Antibody mutations against an ArnR1-like protein

The target is an ArnR1-like winged helix-turn-helix domain-containing protein from the TACK group.

Target sequence: MARIKRSRIELYADVLNALRVHHEGCRITKLSYGANMPVDRIKKTVDELISHGLIARRTDDAGIYVLTVRGWDFLEAF

Starting antibody Fv, numbered sequentially along each of VH and VL: VH: EVQLVESGGGLVQPGGSLRLSCEASEITLKNKFMNWVRQAPGKGLEWVSIISDIDLTSYADSVKGRFTISRDNSKNTMYLQMNSLRAEDTAVYYCARLRRRGALDFWGQGTLVTVSS VL: QSVLTQPPSVSAAPGQKVTISCSGSSSNIGSRSVSWYQQLPGTAPKLLIYDDNKRASGIPDRFSGSKSGTSATLGITGLQTGDEADYYCGTNDYSLVGYVFGGGTKLTVL

In silico complex, binder last:
């Protein structure tokens, strides 16, 4: 049986949901695991989410990603 | 006062197509989460589709591959392109804005789509 | 049928109190804010309650909402004949990647 491929919106929601359960934010490897994405894919997805303003790098540690207010709104719409 | 006005409904044969419009006033649709919700005669509310603040879309399984939601920010209008229409698509179609925390806070008055031979 | 489960009907006399339940799952009510909608006969739905327990603008305080676990409840006190309507719960469902409603509850005031 062929595996159902996630749409772009589902991939975004999975990353945002992974961040939702980690209030202090996550590094890329934890996001890769939490969203069930290879590191190459998660890096691209994170860059897209940052460009949309849905996540941001934490101000005290740019290696940690956090949800923005817009990211919460996006996640809660799905 | 915020208004959402749907149009484009009508009578169509099975297999036909229609495009619904939802024109907004007193709010801008740009960067908003907008939805189509339908209600078959005598039935409950059924979510149809959403377009997100960044123009990503999602659809109910019953309409995937047949319906397309879109938005034209220059006209402050949202659309629902409905193809391969079936009798079970007969309903009043509402547009509604989703605000944060999952609330559909503004609704239009609806436009009736009848799919019948 | 509907993802969220509501009783199909409830009834009570004028001045009485009624509650309407809405049962869901962890992918919707358990993780997302619940809203309630009133649909008077022949009209579009309107928002009554949002964010589980907050009243929309212009909604009298005899309407209330609450949530516990994967269930939500709409309460209506001081029932009036003008409250006869269909009532729907609604919330986002992240597993379906969309919005979901209950099947609706017809309130009769007799």
């Amino acid at each position: 049986m062929a595996r159902i491929k996630r749409s772009r919106i589902e991939l975004y929601a999975d990353v945002l949901n992974a961040l939702r359960v980690h209030h202090e934010g996550c590094r890329i490897t934890k996001l890769s695991y939490g969203a069930n994405m290879p590191v190459d894919r998660i890096k691209k997805t994170v860059d897209e989410l940052i460009s949309h303003g849905l996540i941001a790098r934490r101000t005290d540690d740019a290696g940690i990603y956090v949800l923005t207010v817009r990211g919460w709104d996006f996640l809660e719409a799905f | 006062e915020v208004q959402l006005v749907e149009s484009g409904g009508g009578l169509v044969q099975p297999g036909g197509s229609l495009r619904l419009s939802c024109e907004a006033s007193e709010i801008t649709l740009k960067n908003k989460f907008m939805n189509w919700v339908r209600q078959a005669p005598g039935k409950g509310l059924e979510w149809v589709s959403i377009i997100s603040d960044i123009d990503l879309t999602s659809y109910a399984d019953s309409v995937k591959g047949r319906f397309t939601i879109s938005r034209d920010n220059s006209k402050n209008t949202m659309y629902l392109q409905m193809n391969s229409l079936r009798a079970e698509d007969t309903a009043v179609y509402y547009c509604a804005r989703l605000r944060r925390r999952g609330a559909l806070d503004f609704w239009g008055q609806g436009t009736l789509v009848t799919v019948s031979s | 049928q509907s993802v969220l489960t509501q009783p199909p009907s409830v009834s009570a006399a004028p001045g009485q109190k009624v509650t309407i339940s809405c049962s869901g799952s962890s992918s919707n009510i358990g993780s997302r804010s619940v809203s309630w909608y009133q649909q008077l006969p022949g009209t579009a739905p309107k928002l009554l309650i949002y964010d589980d327990n907050k009243r929309a603008s212009g909604i009298p305080d005899r309407f209330s909402g609450s949530k516990s676990g994967t269930s939500a409840t709409l309460g209506i006190t001081g029932l009036q004949t003008g409250d006869e309507a269909d009532y729907y719960c609604g919330t986002n469902d992240y597993s379906l990647v969309g919005y979901v409603f209950g099947g609706g509850t017809k309130l009769t005031v007799l």

All structures and binding effects described here are computed predictions, not laboratory measurements.

1. What does VL Ser31Asn+Arg32Lys do in CDR-L1? Prediction: The calculation favors the pair, which becomes the parent sequence. VL Lys32 keeps the hydrogen bond to the target's Leu75 backbone, gives up packing against Glu76, and no longer holds a positive charge close to Arg20. VL position 31 only grazes target Arg20 either way. Reduced repulsion is a plausible reason, but neither mutation is tested alone.

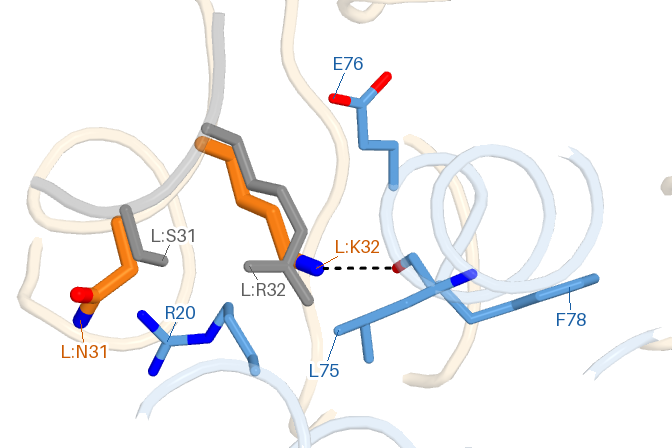
VL Ser31Asn+Arg32Lys, with old side chains gray, new ones orange, and target Arg20, Leu75, Glu76 and Phe78 blue. In every panel, a dashed line is a polar contact in that particular model; the description keeps to bonds found in a majority of the models.

2. How does VH Asn31Ser fare in CDR-H1? Prediction: It is predicted to bind worse. Asparagine brushes target Arg70, whereas serine makes no lasting contact, and the VH Arg101 backbone loses its hydrogen bond to target Glu76. So faint an original contact explains little. The parent sequence stays, as it does after every predicted loss.

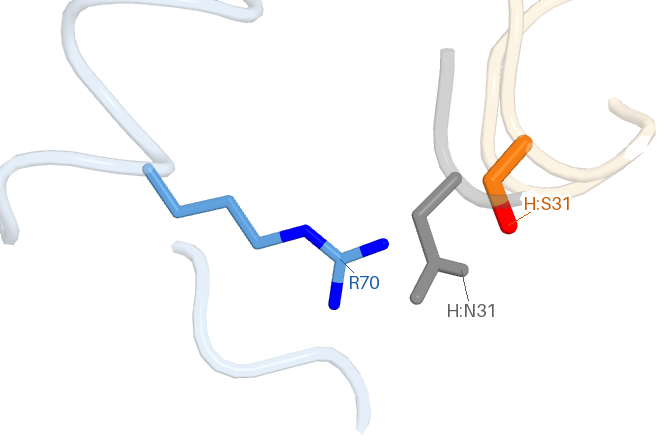
VH Asn31Ser beside target Arg70.

3. What follows from reversing a CDR-H3 charge with VH Arg100Asp? Prediction: Predicted affinity is far lower. The arginine forms a salt bridge with target Asp73, and the variant cannot be placed reliably on the target. Facing one carboxylate with another probably turns attraction into repulsion.

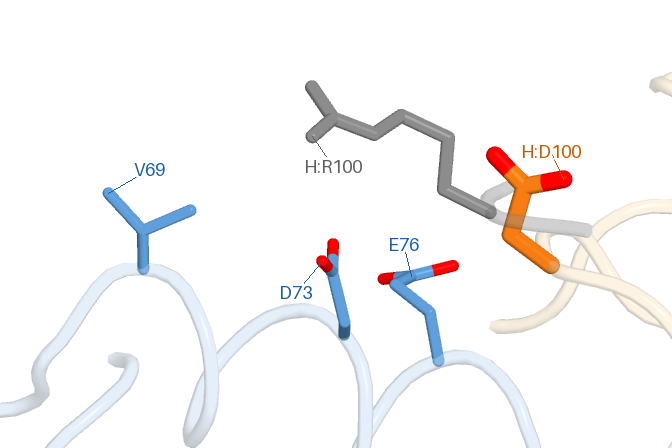
VH Arg100Asp with target Val69, Asp73 and Glu76.

4. And a reversal in the other direction, VL Asp93Lys in CDR-L3? Prediction: This is a predicted loss. Aspartate only skims target Phe78, and lysine finds no steady partner. VL Asn92 gains packing on target Phe78, but hydrogen bonds from VL Lys32 and VH Arg101 to the target disappear, suggesting an indirect effect.

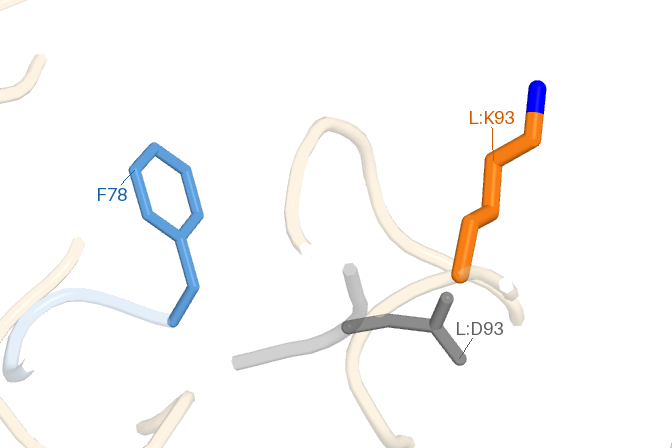
VL Asp93Lys near target Phe78.

5. What happens with two new aromatic rings, VH Ile50Trp+Arg101Tyr? Prediction: The pair is disfavored by the calculation. In the parent sequence, Ile50 of CDR-H2 rests against target Phe78, and Arg101 of CDR-H3 hydrogen-bonds through its backbone to target Glu76. The variant has no dependable bound arrangement. Tryptophan may crowd its site, though either mutation could be responsible.

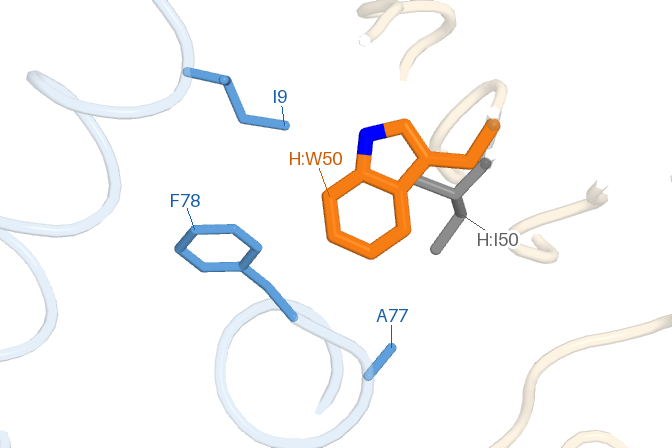
VH Ile50Trp with target Ile9, Ala77 and Phe78.

6. How does CDR-H2 respond to VH Ile54Pro? Prediction: The variant is predicted to bind much worse. Isoleucine nestles among the rings of target Tyr12, His52 and Phe74, a natural setting for a branched hydrophobic group. With proline, no clear binding mode emerges. Its shorter reach and constrained backbone may spoil both packing and loop shape.

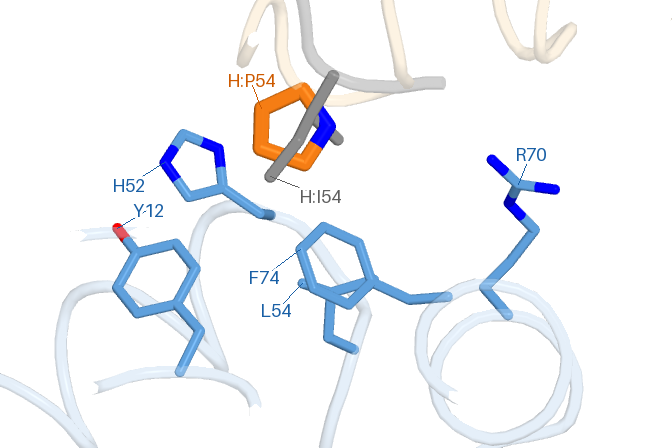
VH Ile54Pro among target Tyr12, His52, Leu54, Arg70 and Phe74.

7. What if VL Asn92Gly removes a side chain from CDR-L3? Prediction: Predicted affinity is lower. Asparagine hydrogen-bonds to the target's Glu76 backbone and lies against Glu76 and Ala77, while glycine merely brushes target Phe78. A new hydrogen bond from VL Asn31 to target Arg20 apparently cannot offset the missing amide and reduced CDR-H2 packing.

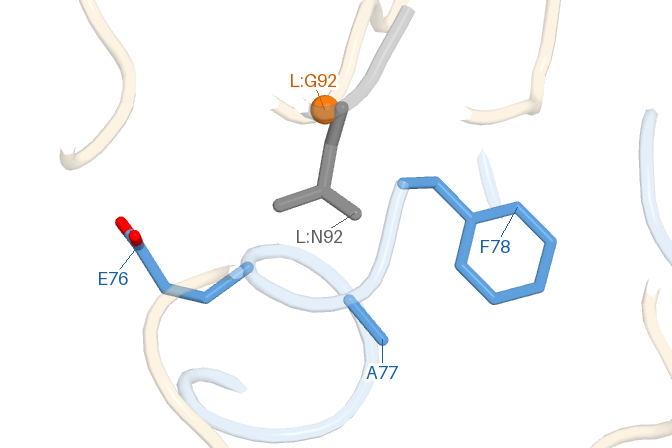
VL Asn92Gly beside target Glu76, Ala77 and Phe78.

8. What comes of VH Ile50Leu + VL Tyr94Trp, in CDR-H2 and CDR-L3? Prediction: Together they give a predicted loss. VH Leu50 still meets target Phe78. VL Tyr94 lies against target Ala13, hydrogen-bonds to Asp14 and shares a backbone hydrogen bond with Phe78, and tryptophan trades all this for packing against target Asn17. The lost polar contacts may matter, but the two mutations' effects cannot be separated.

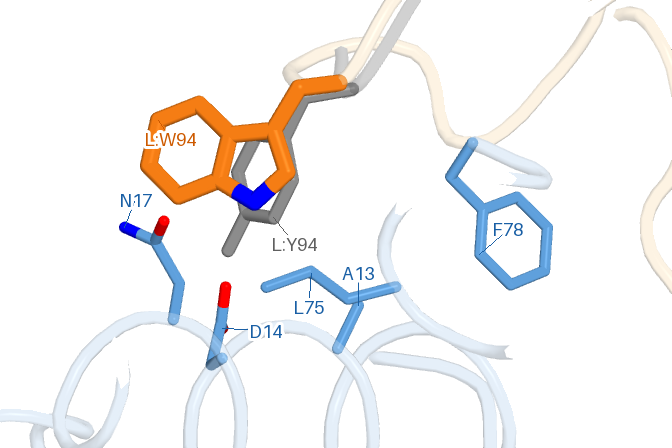
VL Tyr94Trp with target Ala13, Asp14, Asn17, Leu75 and Phe78.

9. Suppose a CDR-H2 hydroxyl gives way to an amide: how does VH Ser52Asn do? Prediction: The calculation strongly disfavors it. Serine sits against target Phe74 and Phe78, and the variant's placement is uncertain. There may be too little room beside these rings for a larger polar group.

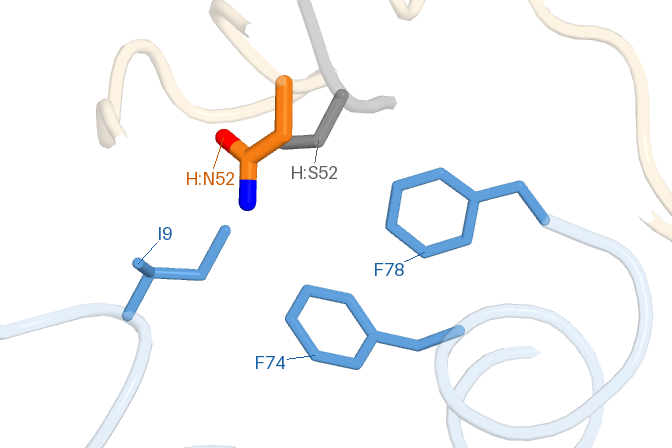
VH Ser52Asn facing target Ile9, Phe74 and Phe78.

10. What about exchanging positive residues in CDR-H3, with VH Arg100Lys? Prediction: The lysine variant is predicted to bind worse. It touches target Asp73 without forming arginine's salt bridge, and VH Leu56 loses its packing against target Phe74. Charge alone seems insufficient, and arginine's reach and broad guanidinium group probably suit this carboxylate.

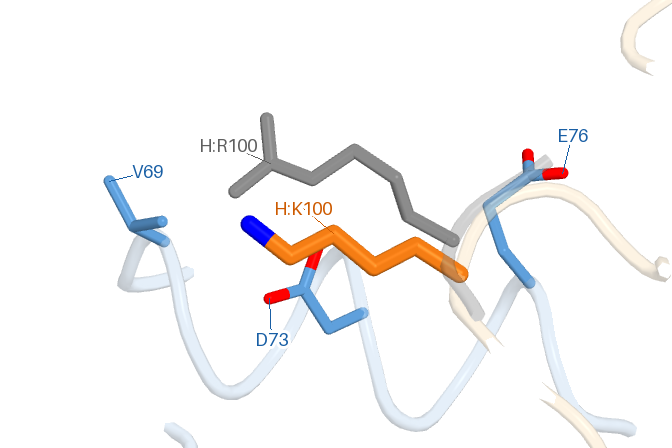
VH Arg100Lys with target Val69, Asp73 and Glu76.

11. How does an acid fare in CDR-L1, as VL Lys32Glu? Prediction: The result is a large predicted loss. Lysine donates a hydrogen bond to the target's Leu75 backbone, which glutamate cannot do, and the variant yields no trustworthy complex. Repulsion from target Glu76 may add to the cost.

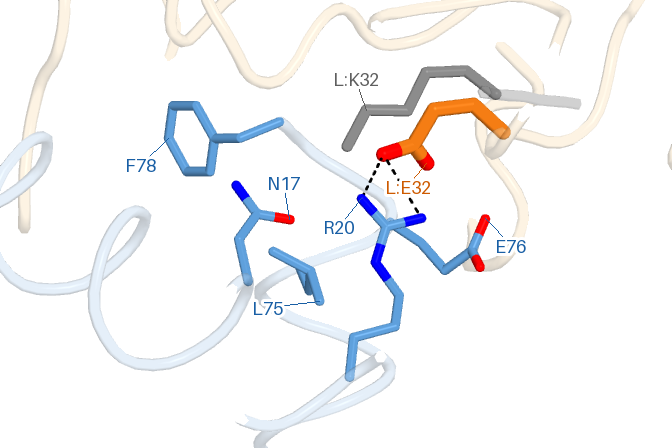
VL Lys32Glu near target Asn17, Arg20, Leu75, Glu76 and Phe78.

12. What do leucines in CDR-H1 and CDR-H2, VH Phe33Leu+Ser52Leu, bring? Prediction: Predicted affinity is much lower. VH Phe33 spreads over target Asp73, Phe74 and Ala77, while VH Ser52 meets target Phe74 and Phe78. The variant settles into no reliable position. Losing a flat ring, overfilling a small space, or both could be the cause.

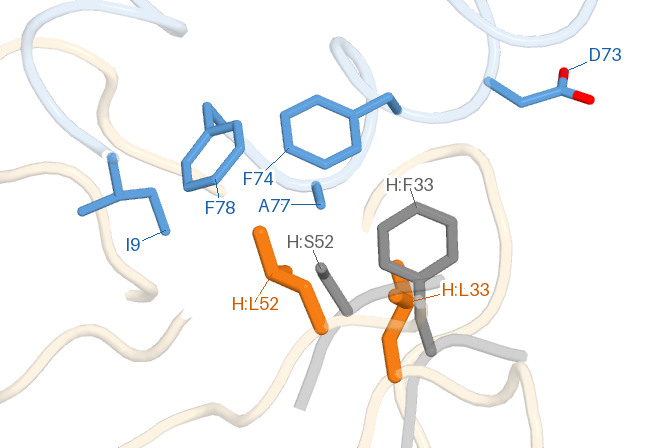
VH Phe33Leu+Ser52Leu with target Ile9, Asp73, Phe74, Ala77 and Phe78.

13. What does one more carbon do in CDR-L3, with VL Val97Leu? Prediction: This variant is predicted to bind much better and becomes the parent sequence. Leucine touches the same target residues as valine, Ile9, Glu10 and Phe78, so its longer reach presumably fills this largely hydrophobic patch more snugly. Elsewhere, VH Arg100 gains packing against target Asp73, and VL Lys32 adds a hydrogen bond to the target's Glu76 backbone.

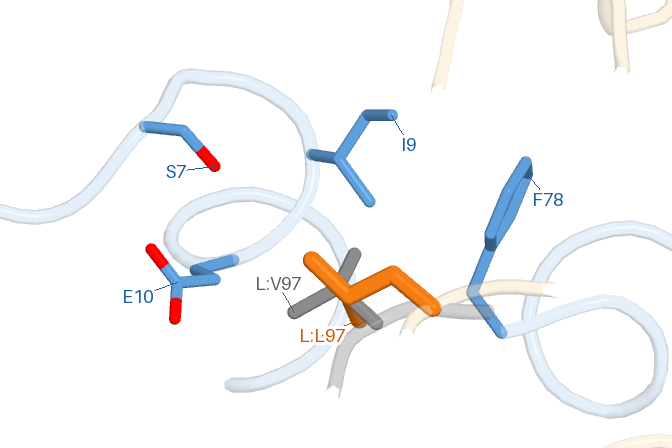
VL Val97Leu against target Ser7, Ile9, Glu10 and Phe78.

14. What if VH Ser52Asp adds a charge to CDR-H2? Prediction: A large predicted loss follows. Serine lies against target Phe74 and Phe78, but with aspartate the antibody has no convincing placement. As with asparagine, size may be the obstacle, and burying a carboxylate against nonpolar rings is generally costly.

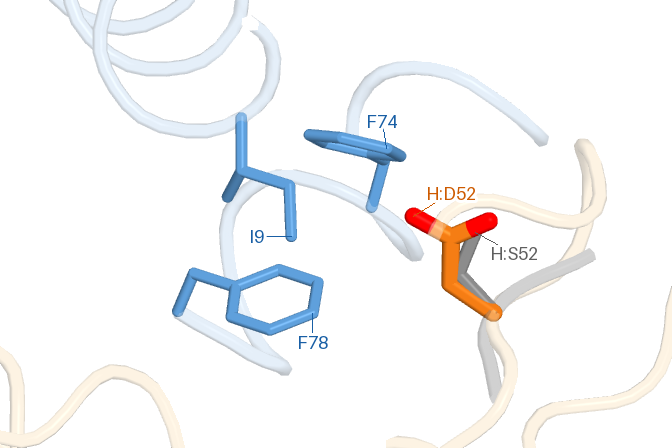
VH Ser52Asp facing target Ile9, Phe74 and Phe78.

15. How does CDR-L3 take a ring in place of an acid, VL Asp93Tyr? Prediction: It is heavily disfavored by the calculation. Aspartate hardly reaches target Phe78, and the variant's bound position is unresolved, so contacts do not explain the result. Since lysine also loses here, aspartate may help to shape the loop.

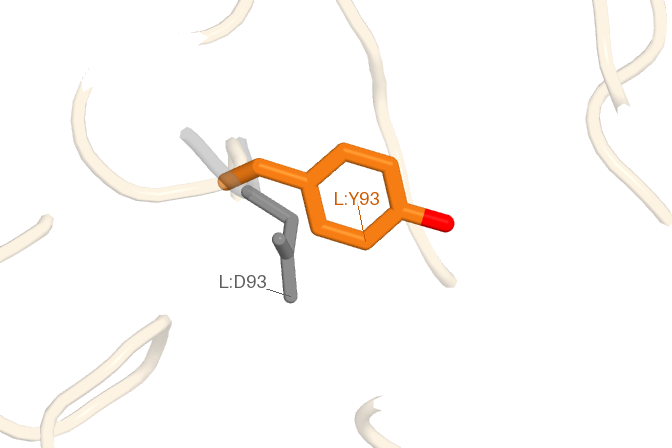
VL Asp93Tyr laid onto the parent sequence's pose, with no target residue near enough to draw.

16. What does moving a branch point do, with VL Leu97Ile in CDR-L3? Prediction: Predicted affinity is lower with isoleucine. Both isomers contact target Ile9, Glu10 and Phe78, which points to shape. Isoleucine, like valine, branches next to the backbone, and leucine's more distant fork probably fits better.

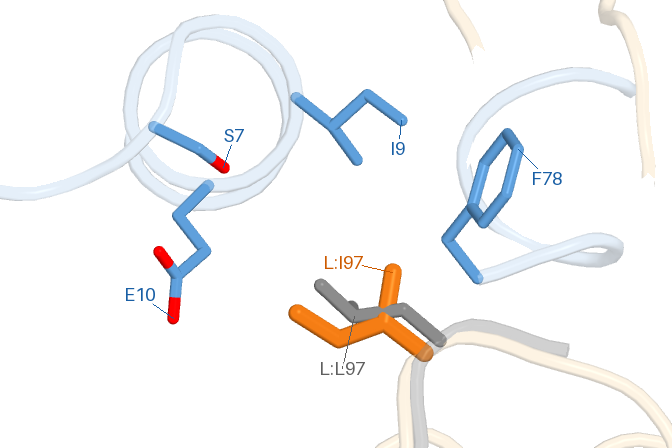
VL Leu97Ile against target Ser7, Ile9, Glu10 and Phe78.

17. What happens when VL Tyr94Arg swaps a CDR-L3 ring for a charge? Prediction: It brings a predicted gain and is carried forward. In the current parent sequence, tyrosine only grazes target Phe78, and arginine does the same. Target Glu76 gains a hydrogen bond from the VL Ser33 backbone and loses one from the VH Arg101 backbone. Arginine's own contacts do not account for the improvement.

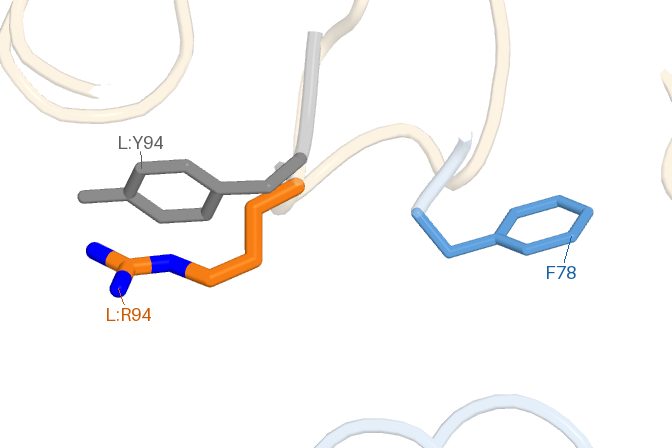
VL Tyr94Arg near target Phe78.

The best design overall carries VL Ser31Asn+Arg32Lys+Tyr94Arg+Val97Leu, leaves VH unchanged, and is predicted to bind far better than the starting antibody, with a confidently modelled interface.

Final sequence: VH: EVQLVESGGGLVQPGGSLRLSCEASEITLKNKFMNWVRQAPGKGLEWVSIISDIDLTSYADSVKGRFTISRDNSKNTMYLQMNSLRAEDTAVYYCARLRRRGALDFWGQGTLVTVSS VL: QSVLTQPPSVSAAPGQKVTISCSGSSSNIGNKSVSWYQQLPGTAPKLLIYDDNKRASGIPDRFSGSKSGTSATLGITGLQTGDEADYYCGTNDRSLLGYVFGGGTKLTVL

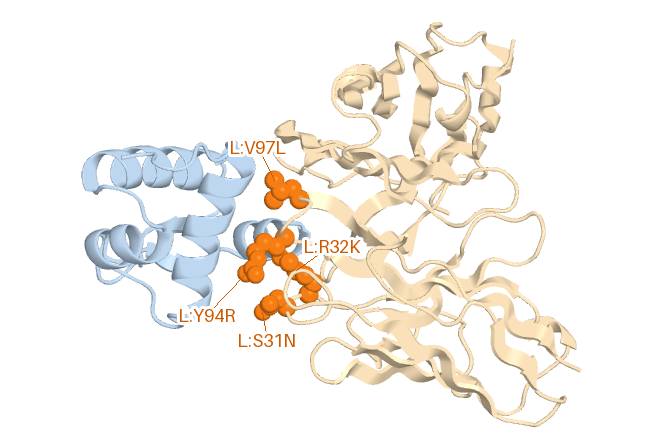
The whole final complex, with the target pale blue, the antibody pale orange and side chains that differ from the start as orange spheres.

What, then, does this target want from a binder? The predictions favor closely fitted hydrophobic cover for its Ile9, Tyr12, Phe74, Ala77 and Phe78. VH Phe33, Ile50, Ile54, Leu56 and Leu98 supply it, together with VL position 97, where leucine is preferred to valine or isoleucine. Amid these, VH position 52 does best as a small serine.

Around that core, the favored design pairs VH Arg100 with target Asp73 and VH Asp53 with target Arg70, while VL Lys32 and Asn92 donate hydrogen bonds to the target backbone around Leu75 and Glu76. VL Asp93 and Arg94 are also preferred, despite little direct contact. The predictions argue against acids at VH 100 or VL 32, larger side chains at VH 52, proline at VH 54, glycine at VL 92, and lysine or tyrosine at VL 93.